The target is a STAS/SEC14 domain-containing protein from an Ignavibacteriales bacterium.

Target sequence: MTKEIKVSESGKYIIVRVNEDMTRALAESLGLEVMHLGNRKDINKYLYDLRNSRNKESINANYIFANQDLKRLEPNLSNTIAMLTSPNDKSHDFIETVLRNAGYNVRLFVVEEEAIAWLEEASNIL

Starting minibinder: MTKYIVFVSTEINYPGLESSLKPIILEVSSDKELKKEIKKIMKESIKNLPDAKLLSISSRKAPGENPWIGYDLYLIDSKGREIVIKIFVEEIKQ

Computed backbone of the complex, before any changes:
Amino acid sequence: MTKEIKVSESGKYIIVRVNEDMTRALAESLGLEVMHLGNRKDINKYLYDLRNSRNKESINANYIFANQDLKRLEPNLSNTIAMLTSPNDKSHDFIETVLRNAGYNVRLFVVEEEAIAWLEEASNIL
Amino acid sequence: MTKYIVFVSTEINYPGLESSLKPIILEVSSDKELKKEIKKIMKESIKNLPDAKLLSISSRKAPGENPWIGYDLYLIDSKGREIVIKIFVEEIKQ
Repeated sequence: MTKEIKVSESGKYIIVRVNEDMTRALAESLGLEVMHLGNRKDINKYLYDLRNSRNKESINANYIFANQDLKRLEPNLSNTIAMLTSPNDKSHDFIETVLRNAGYNVRLFVVEEEAIAWLEEASNIL
Repeated sequence: MTKYIVFVSTEINYPGLESSLKPIILEVSSDKELKKEIKKIMKESIKNLPDAKLLSISSRKAPGENPWIGYDLYLIDSKGREIVIKIFVEEIKQ
């Protein structure tokens, strides 16, 4: 499978597992699909598992994505997004920086348990 | 002549990013000239934080079809807040 999108067993966050390289077009189509599921399930926390996905785009392309493409989707800035990457993979560093600069609550992690803990720390929903 | 795009980001109390990110276009004739321009950008970025002391500079590389070089400038201000200036440099290919 090249990608998988599902609600976690706890129901507190959405898991997006990507097993193909990330491109600008893929990031936009995933964003649409994931936003739709989050809205339907009233979930605003996301785990992007990118351990098998390198960012293929130039830093300029990532800048354009963050400031133009993603803006057209009108995503909720209160969403919390953990990006889980391989320890030796630097290809996602810039997109984290530019998304954070654009106002999104996003962080890179190399340890899955830390990513999940971060997503769940603000998850006391009553 | 070789063109480069440079992005500069300043992060205070990571992860709470509060900088604006705008591209800088450089056109240089050599690696020596590129390094000179990057050092100039570093100096200007530090000057914008007159209350901060530079502690270290590190670098990292992202190889592949669109390779880039990142520089991280680690600073601390007079209130003890940690500041990171991140500089990303990528060649613009025709």

All structures and binding outcomes here are computed predictions, and none comes from an experiment.

## Mutant 1

Problem: The starting binder is the first reference. What does F88M/V89I, in its fifth strand, do?

Solution: Predicted affinity decreases sharply. The binder's F88 rests against target F94 and T97, whereas M88 keeps only F94, and position 89 loses its faint touch on target I59. The binder's I5, S19 and L21 also give up contacts, though S20 gains a hydrogen bond. Losing the broad aromatic ring may be costly, but this pair cannot separate the two changes.

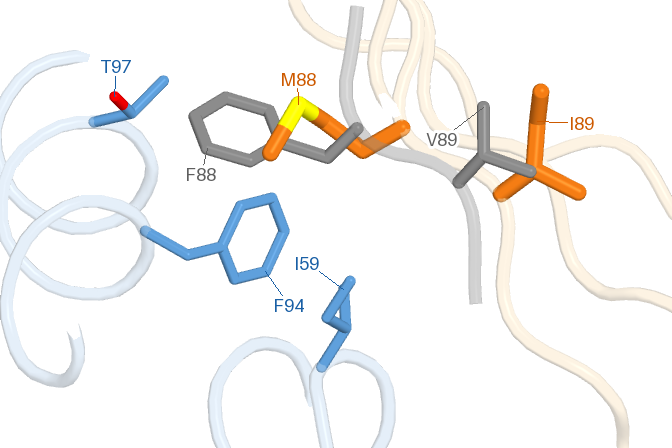
F88M/V89I with target I59, F94 and T97; old side chains are gray, new ones orange and target residues blue. In every panel, a dashed line is a polar contact in that particular model; the text goes by what most predictions agree on, which may be fewer bonds.

## Mutant 2

Problem: How does F7K, in the binder's first strand, fare?

Solution: It is far less likely to bind, by the model. F7 lies against target I59, N60, Y63 and F94, a largely hydrophobic helical surface. With lysine, no reliable complex emerges, probably because a charge is poorly accommodated there.

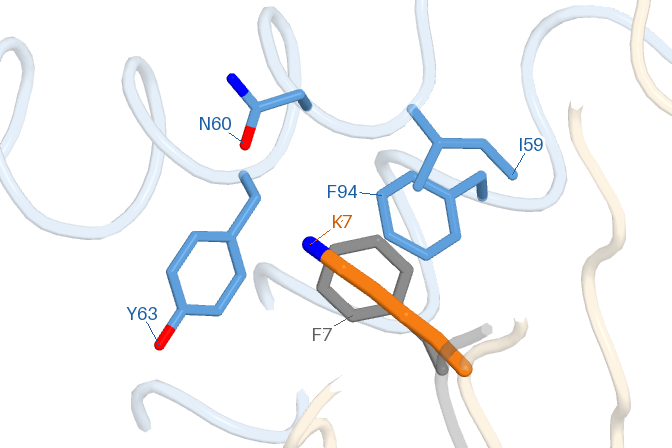
F7K with target I59, N60, Y63 and F94.

## Mutant 3

Problem: What follows from E90R in the binder's fifth strand?

Solution: The mutant comes out far behind in the prediction. E90 contacts target S58 and I59 and hydrogen-bonds to the I59 backbone. Arginine cannot accept a hydrogen bond from a backbone NH as glutamate can, which may be why the model finds no convincing placement.

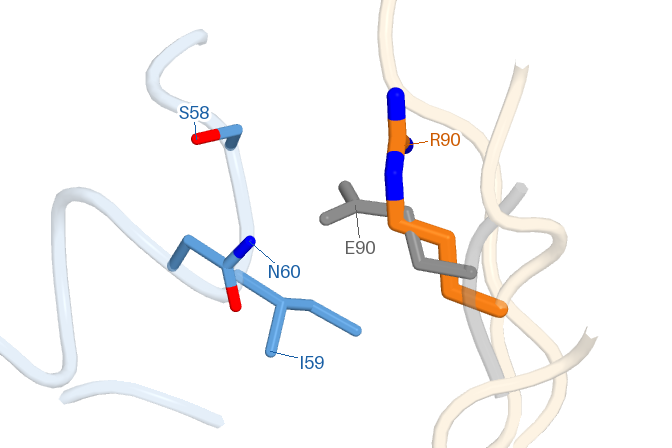
E90R with target S58, I59 and N60.

## Mutant 4

Problem: What is the effect of L17M in the binder's second strand?

Solution: Predicted affinity increases, and this mutant becomes the reference. L17 only grazes target R100, and M17 has no consistent partner. The binder also loses L21's backbone hydrogen bond to target Y63 and P23's contact with that residue, so the contacts leave the gain unexplained.

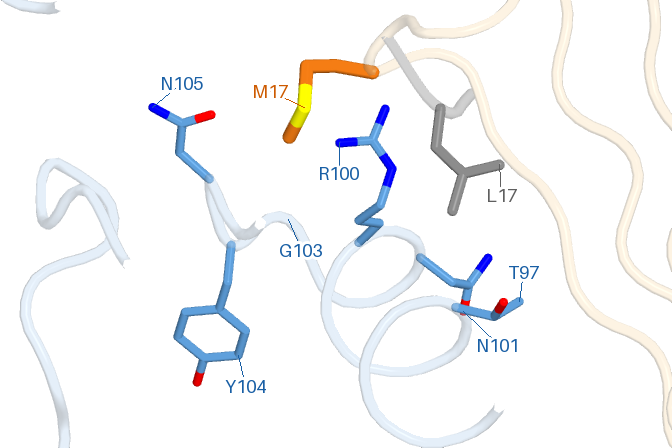
L17M with target T97, R100, N101, G103, Y104 and N105.

## Mutant 5

Problem: How does E11L, in the first strand, compare with the new reference?

Solution: It is predicted to bind much more weakly. The binder's E11 forms a salt bridge with target R100, which uncharged leucine merely brushes. Binder N66 also loses contacts with target K56 and E57. The broken charge pair is the likeliest cause.

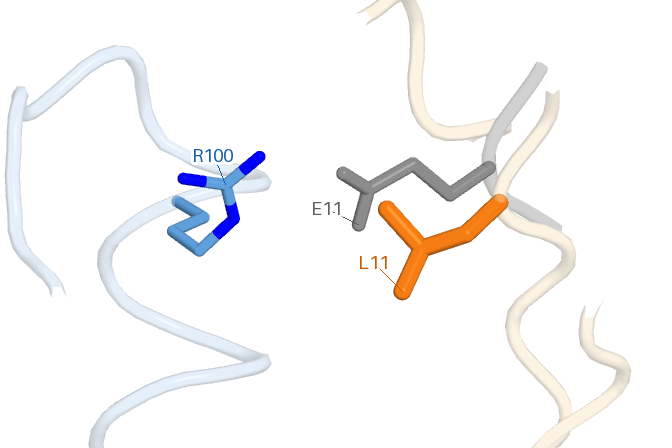
E11L with target R100.

## Mutant 6

Problem: What happens with S9E, in the same strand?

Solution: The prediction puts it far behind. The binder's S9 hardly reaches target T97, while E9 lies against T97 and N101 and hydrogen-bonds to N101. Extra contacts need not help: fitting a larger, charged group here may cost more than they return.

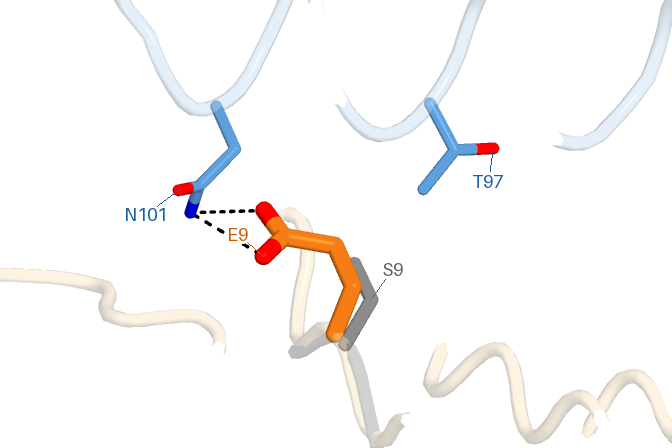
S9E with target T97 and N101.

## Mutant 7

Problem: What does N66R do in the loop before the binder's fourth strand?

Solution: Predicted affinity decreases. Arginine preserves the contacts with target E57 and S58 but loses asparagine's hydrogen bond to the target K56 backbone. The short amide seems the better match for this target loop.

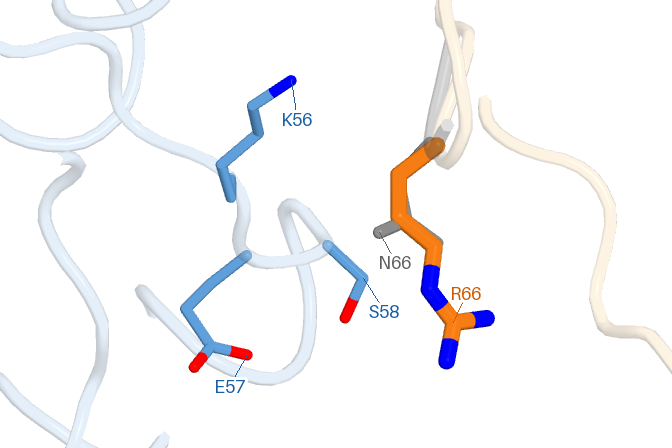
N66R with target K56, E57 and S58.

## Mutant 8

Problem: How does the binder respond to E90D?

Solution: It becomes much less likely to bind, by the model. Aspartate retains the charge, the contact with target I59 and the hydrogen bond to its backbone, but no longer lies against target S58. Binder F7 loses target N60, while binder F88 gains I59. Being one carbon shorter may force the neighbors to shift, so reach appears to matter.

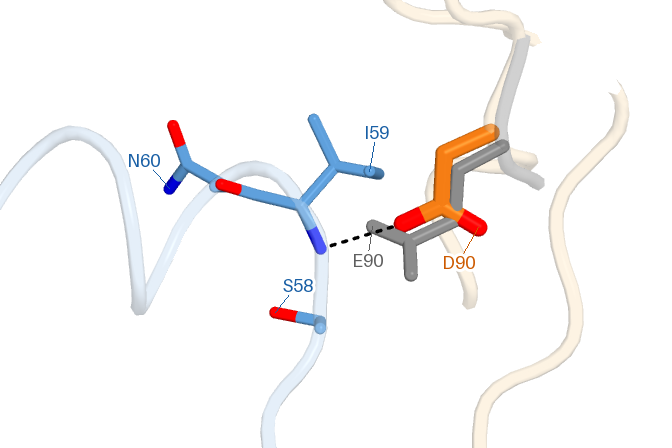
E90D with target S58, I59 and N60.

## Mutant 9

Problem: Where does S9T leave the binder?

Solution: It comes out behind in the prediction. Serine skims target T97, and threonine skims both T97 and N101, a difference too small to explain the result. Taken with S9E, it suggests that this position favors a small side chain.

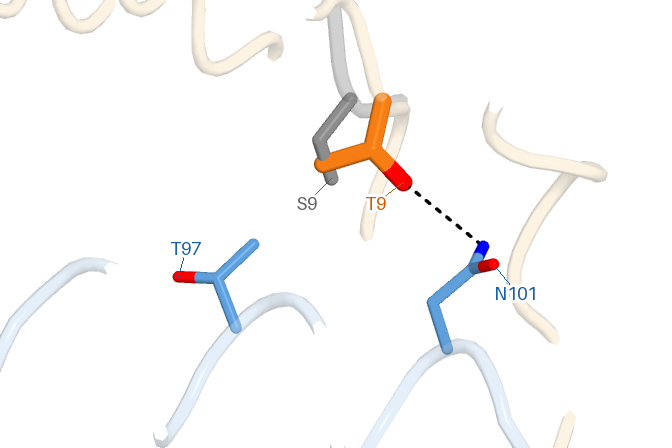
S9T with target T97 and N101.

## Mutant 10

Problem: What comes of N13Y in the binder's first strand?

Solution: The mutant is predicted to bind much more tightly and becomes the reference. N13 has no lasting contact, but Y13 hydrogen-bonds to target R100 and leans on target L126. Binder M17 now meets both residues too, and binder W68 gains target K90. Tyrosine's long ring and polar tip seem to suit this mixed patch and extend the interface.

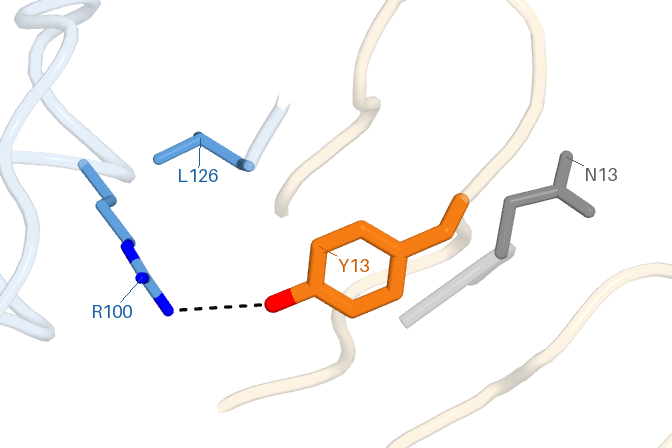
N13Y with target R100 and L126.

## Mutant 11

Problem: What does N66D/E90R do to this reference?

Solution: Predicted affinity falls steeply. In the reference, binder N66 and E90 hydrogen-bond to the backbones of target K56 and I59, respectively, and both touch target S58. The mutant yields no trustworthy complex. E90R did the same alone, so little can be concluded about N66D.

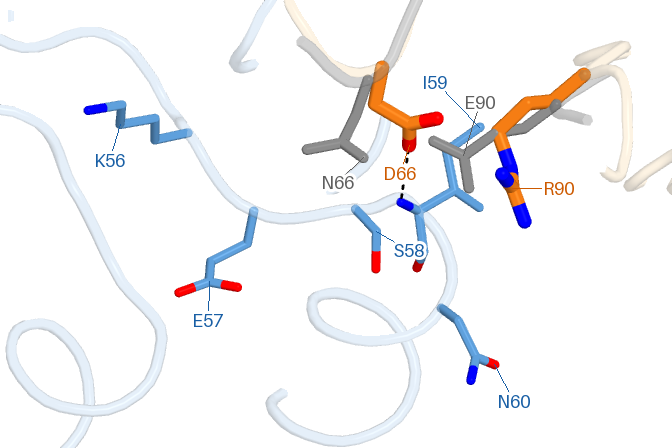
N66D/E90R with target K56, E57, S58, I59 and N60.

## Mutant 12

Problem: How does L21Y/W68L, in the second and fourth strands, fare?

Solution: By the model, binding is far less likely. Binder L21 nestles against target Y63, V98 and N101, while binder W68 covers target I59, K90 and D93. After the changes, the model cannot place the binder with confidence. Tyrosine may crowd one site, leucine may underfill the other, or both.

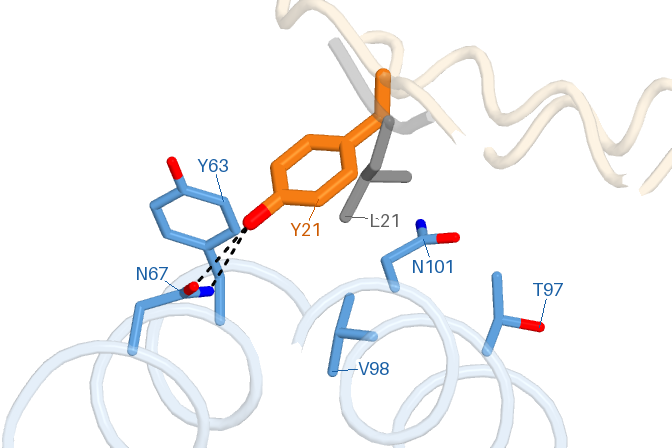
L21Y with target Y63, N67, T97, V98 and N101.

## Mutant 13

Problem: What is the result of F7Y?

Solution: Predicted affinity is essentially unchanged, and the reference stays. Tyrosine keeps the contacts with target I59, N60, Y63 and F94 and adds a hydrogen bond to N60. Alongside F7K, this suggests that the ring does the work and the hydroxyl brings no net benefit.

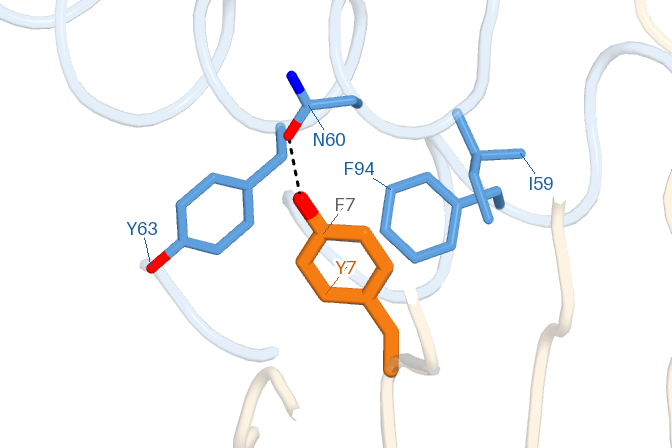
F7Y with target I59, N60, Y63 and F94.

## Mutant 14

Problem: What happens when the binder carries L21A/E90S?

Solution: It is predicted to bind far more weakly. Alanine loses target Y63 and V98, keeping only N101. Serine touches target I59 but loses S58 and the backbone hydrogen bond. Other contacts rearrange, with binder Y13 leaving target L126. Either shortened side chain could be responsible.

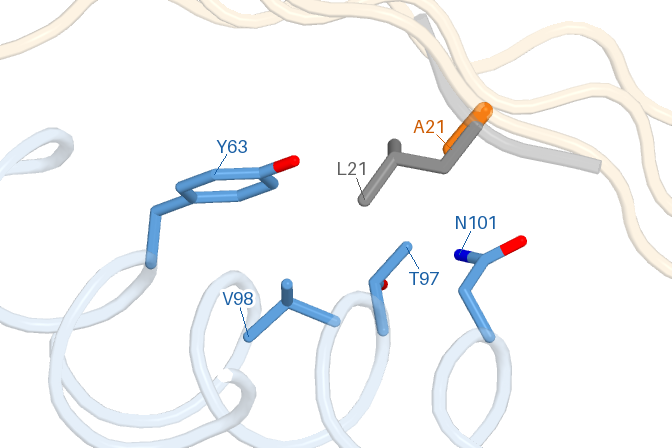
L21A with target Y63, T97, V98 and N101.

## Mutant 15

Problem: What does L21S do by itself?

Solution: This mutant lands far behind in the prediction. Serine holds none of leucine's contacts with target Y63, V98 and N101. Binder F7 trades target I59 for V98, and binder Y13 lets go of target R100 and L126. Leucine's nonpolar bulk probably helps seat the whole sheet.

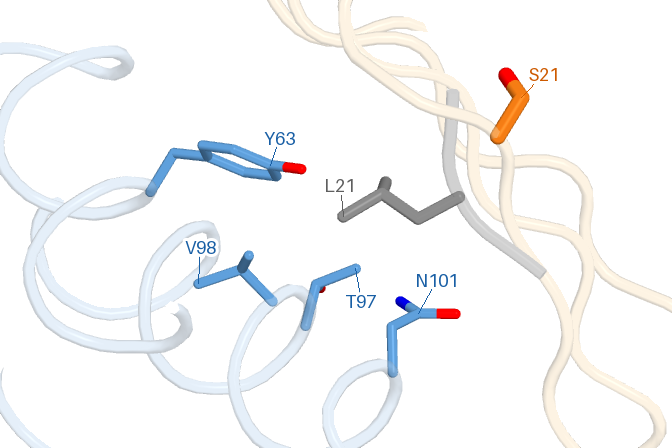
L21S with target Y63, T97, V98 and N101.

## Mutant 16

Problem: How does S19D, in the binder's second strand, compare?

Solution: Predicted affinity drops a long way. S19 sits against target N101 and hydrogen-bonds to it, while aspartate scarcely reaches it. Binder Y13 loses target R100 and L126, and binder M17 loses R100. A negative charge here may unsettle that neighboring patch.

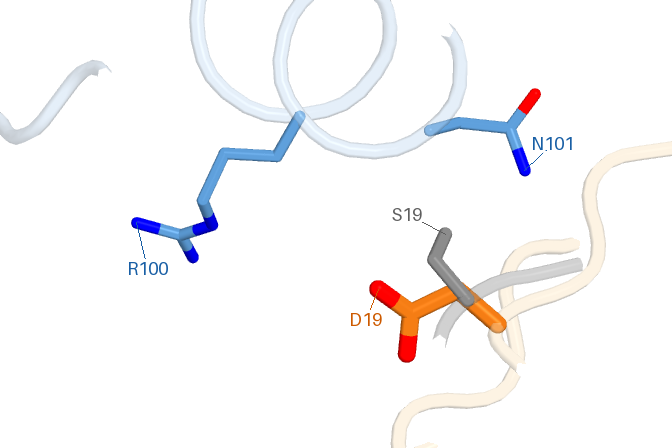
S19D with target R100 and N101.

## Mutant 17

Problem: What is the effect of S19T/A62V, in the second and third strands?

Solution: The pair is more likely to bind, by the model, and becomes the reference. T19 stays against target N101 without serine's hydrogen bond. A62 only brushes target K90, whereas the larger V62 settles on K90 and S91. Binder K86 gains a salt bridge with target E96, binder W68 exchanges target K90 and D93 for S91, and binder N66 loses its hydrogen bond. Fuller packing may help, but neither change can be credited alone.

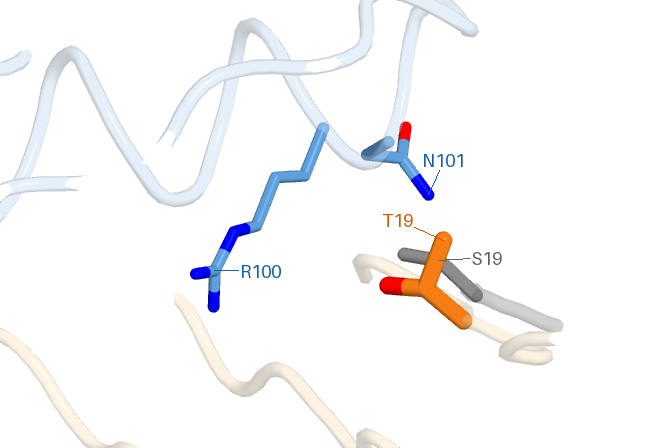
S19T with target R100 and N101.

## Mutant 18

Problem: What does V89I do on its own?

Solution: It comes out about level in the prediction, so the reference stands. Both side chains just graze target I59, and a new hydrogen bond from binder K86 to target T97 brings no clear gain. This points to F88M as the costly change in mutant 1, although the reference has since changed.

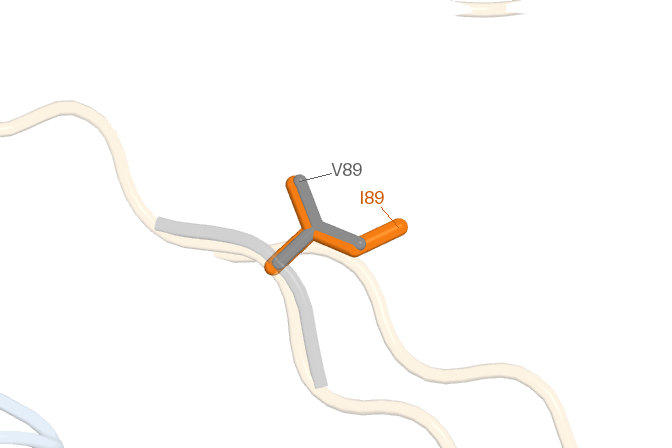
V89I, with no target residue close enough to be drawn.

## Mutant 19

Problem: What follows from R60H/E90M, in the third and fifth strands?

Solution: The mutant is predicted to bind more weakly. Histidine still touches target K90 but loses arginine's salt bridge with target D93, which now lies near the like-charged binder D72. Methionine keeps target S58 and I59 without the backbone hydrogen bond. Either lost polar interaction could account for the decline.

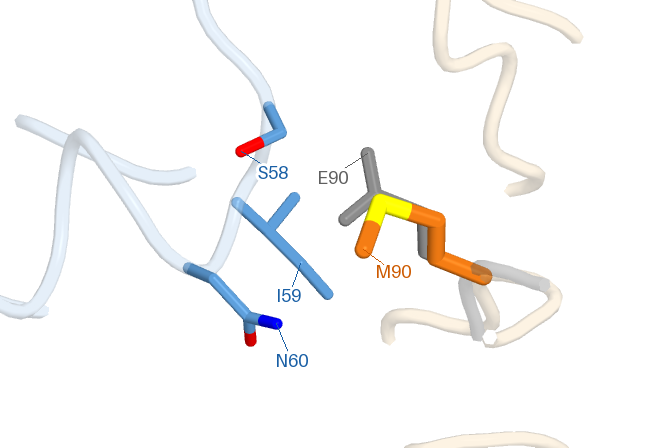
E90M with target S58, I59 and N60.

## What the predictions favor

The best design is mutant 17, which carries N13Y/L17M/S19T/A62V. It has a confidently modelled interface and is predicted to bind much more tightly than the starting binder.

Final sequence: MTKYIVFVSTEIYYPGMETSLKPIILEVSSDKELKKEIKKIMKESIKNLPDAKLLSISSRKVPGENPWIGYDLYLIDSKGREIVIKIFVEEIKQ

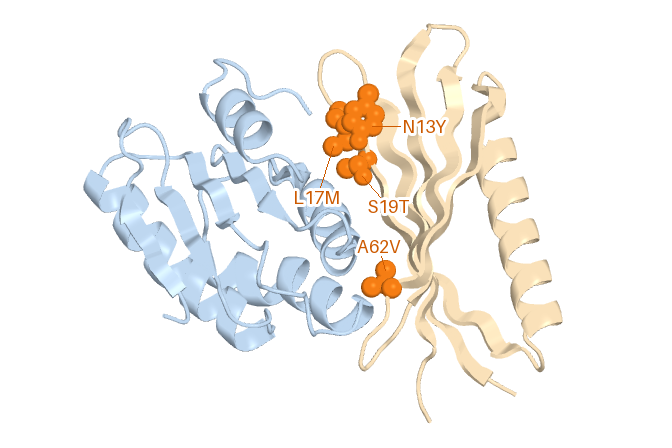
The whole final complex, with the target pale blue, the binder pale orange and side chains that differ from the start as orange spheres.

The predictions favor a binder sheet that covers the target's helical patch of I59, Y63, F94, T97 and V98 with large hydrophobic side chains. That means phenylalanine or tyrosine at binder position 7, leucine at 21 and probably phenylalanine at 88. Tryptophan at 68 also covers target I59, though it is never changed alone.

Around this core, target R100 favors an acid at binder position 11 and a tyrosine at 13, which joins M17 in reaching target L126. Glutamate at binder position 90 has the length to touch target S58 while hydrogen-bonding to the I59 backbone, and asparagine is preferred to arginine at 66. With less certainty, the model favors binder R60 opposite target D93 and V62 against target K90 and S91.

Near target T97 and N101, small neutral side chains do best in the predictions: serine at binder position 9, and serine or threonine at 19. Avoid acids at those two positions, lysine at 7, a small polar residue at 21, removal of the charge at 11, and a shorter or positively charged side chain at 90.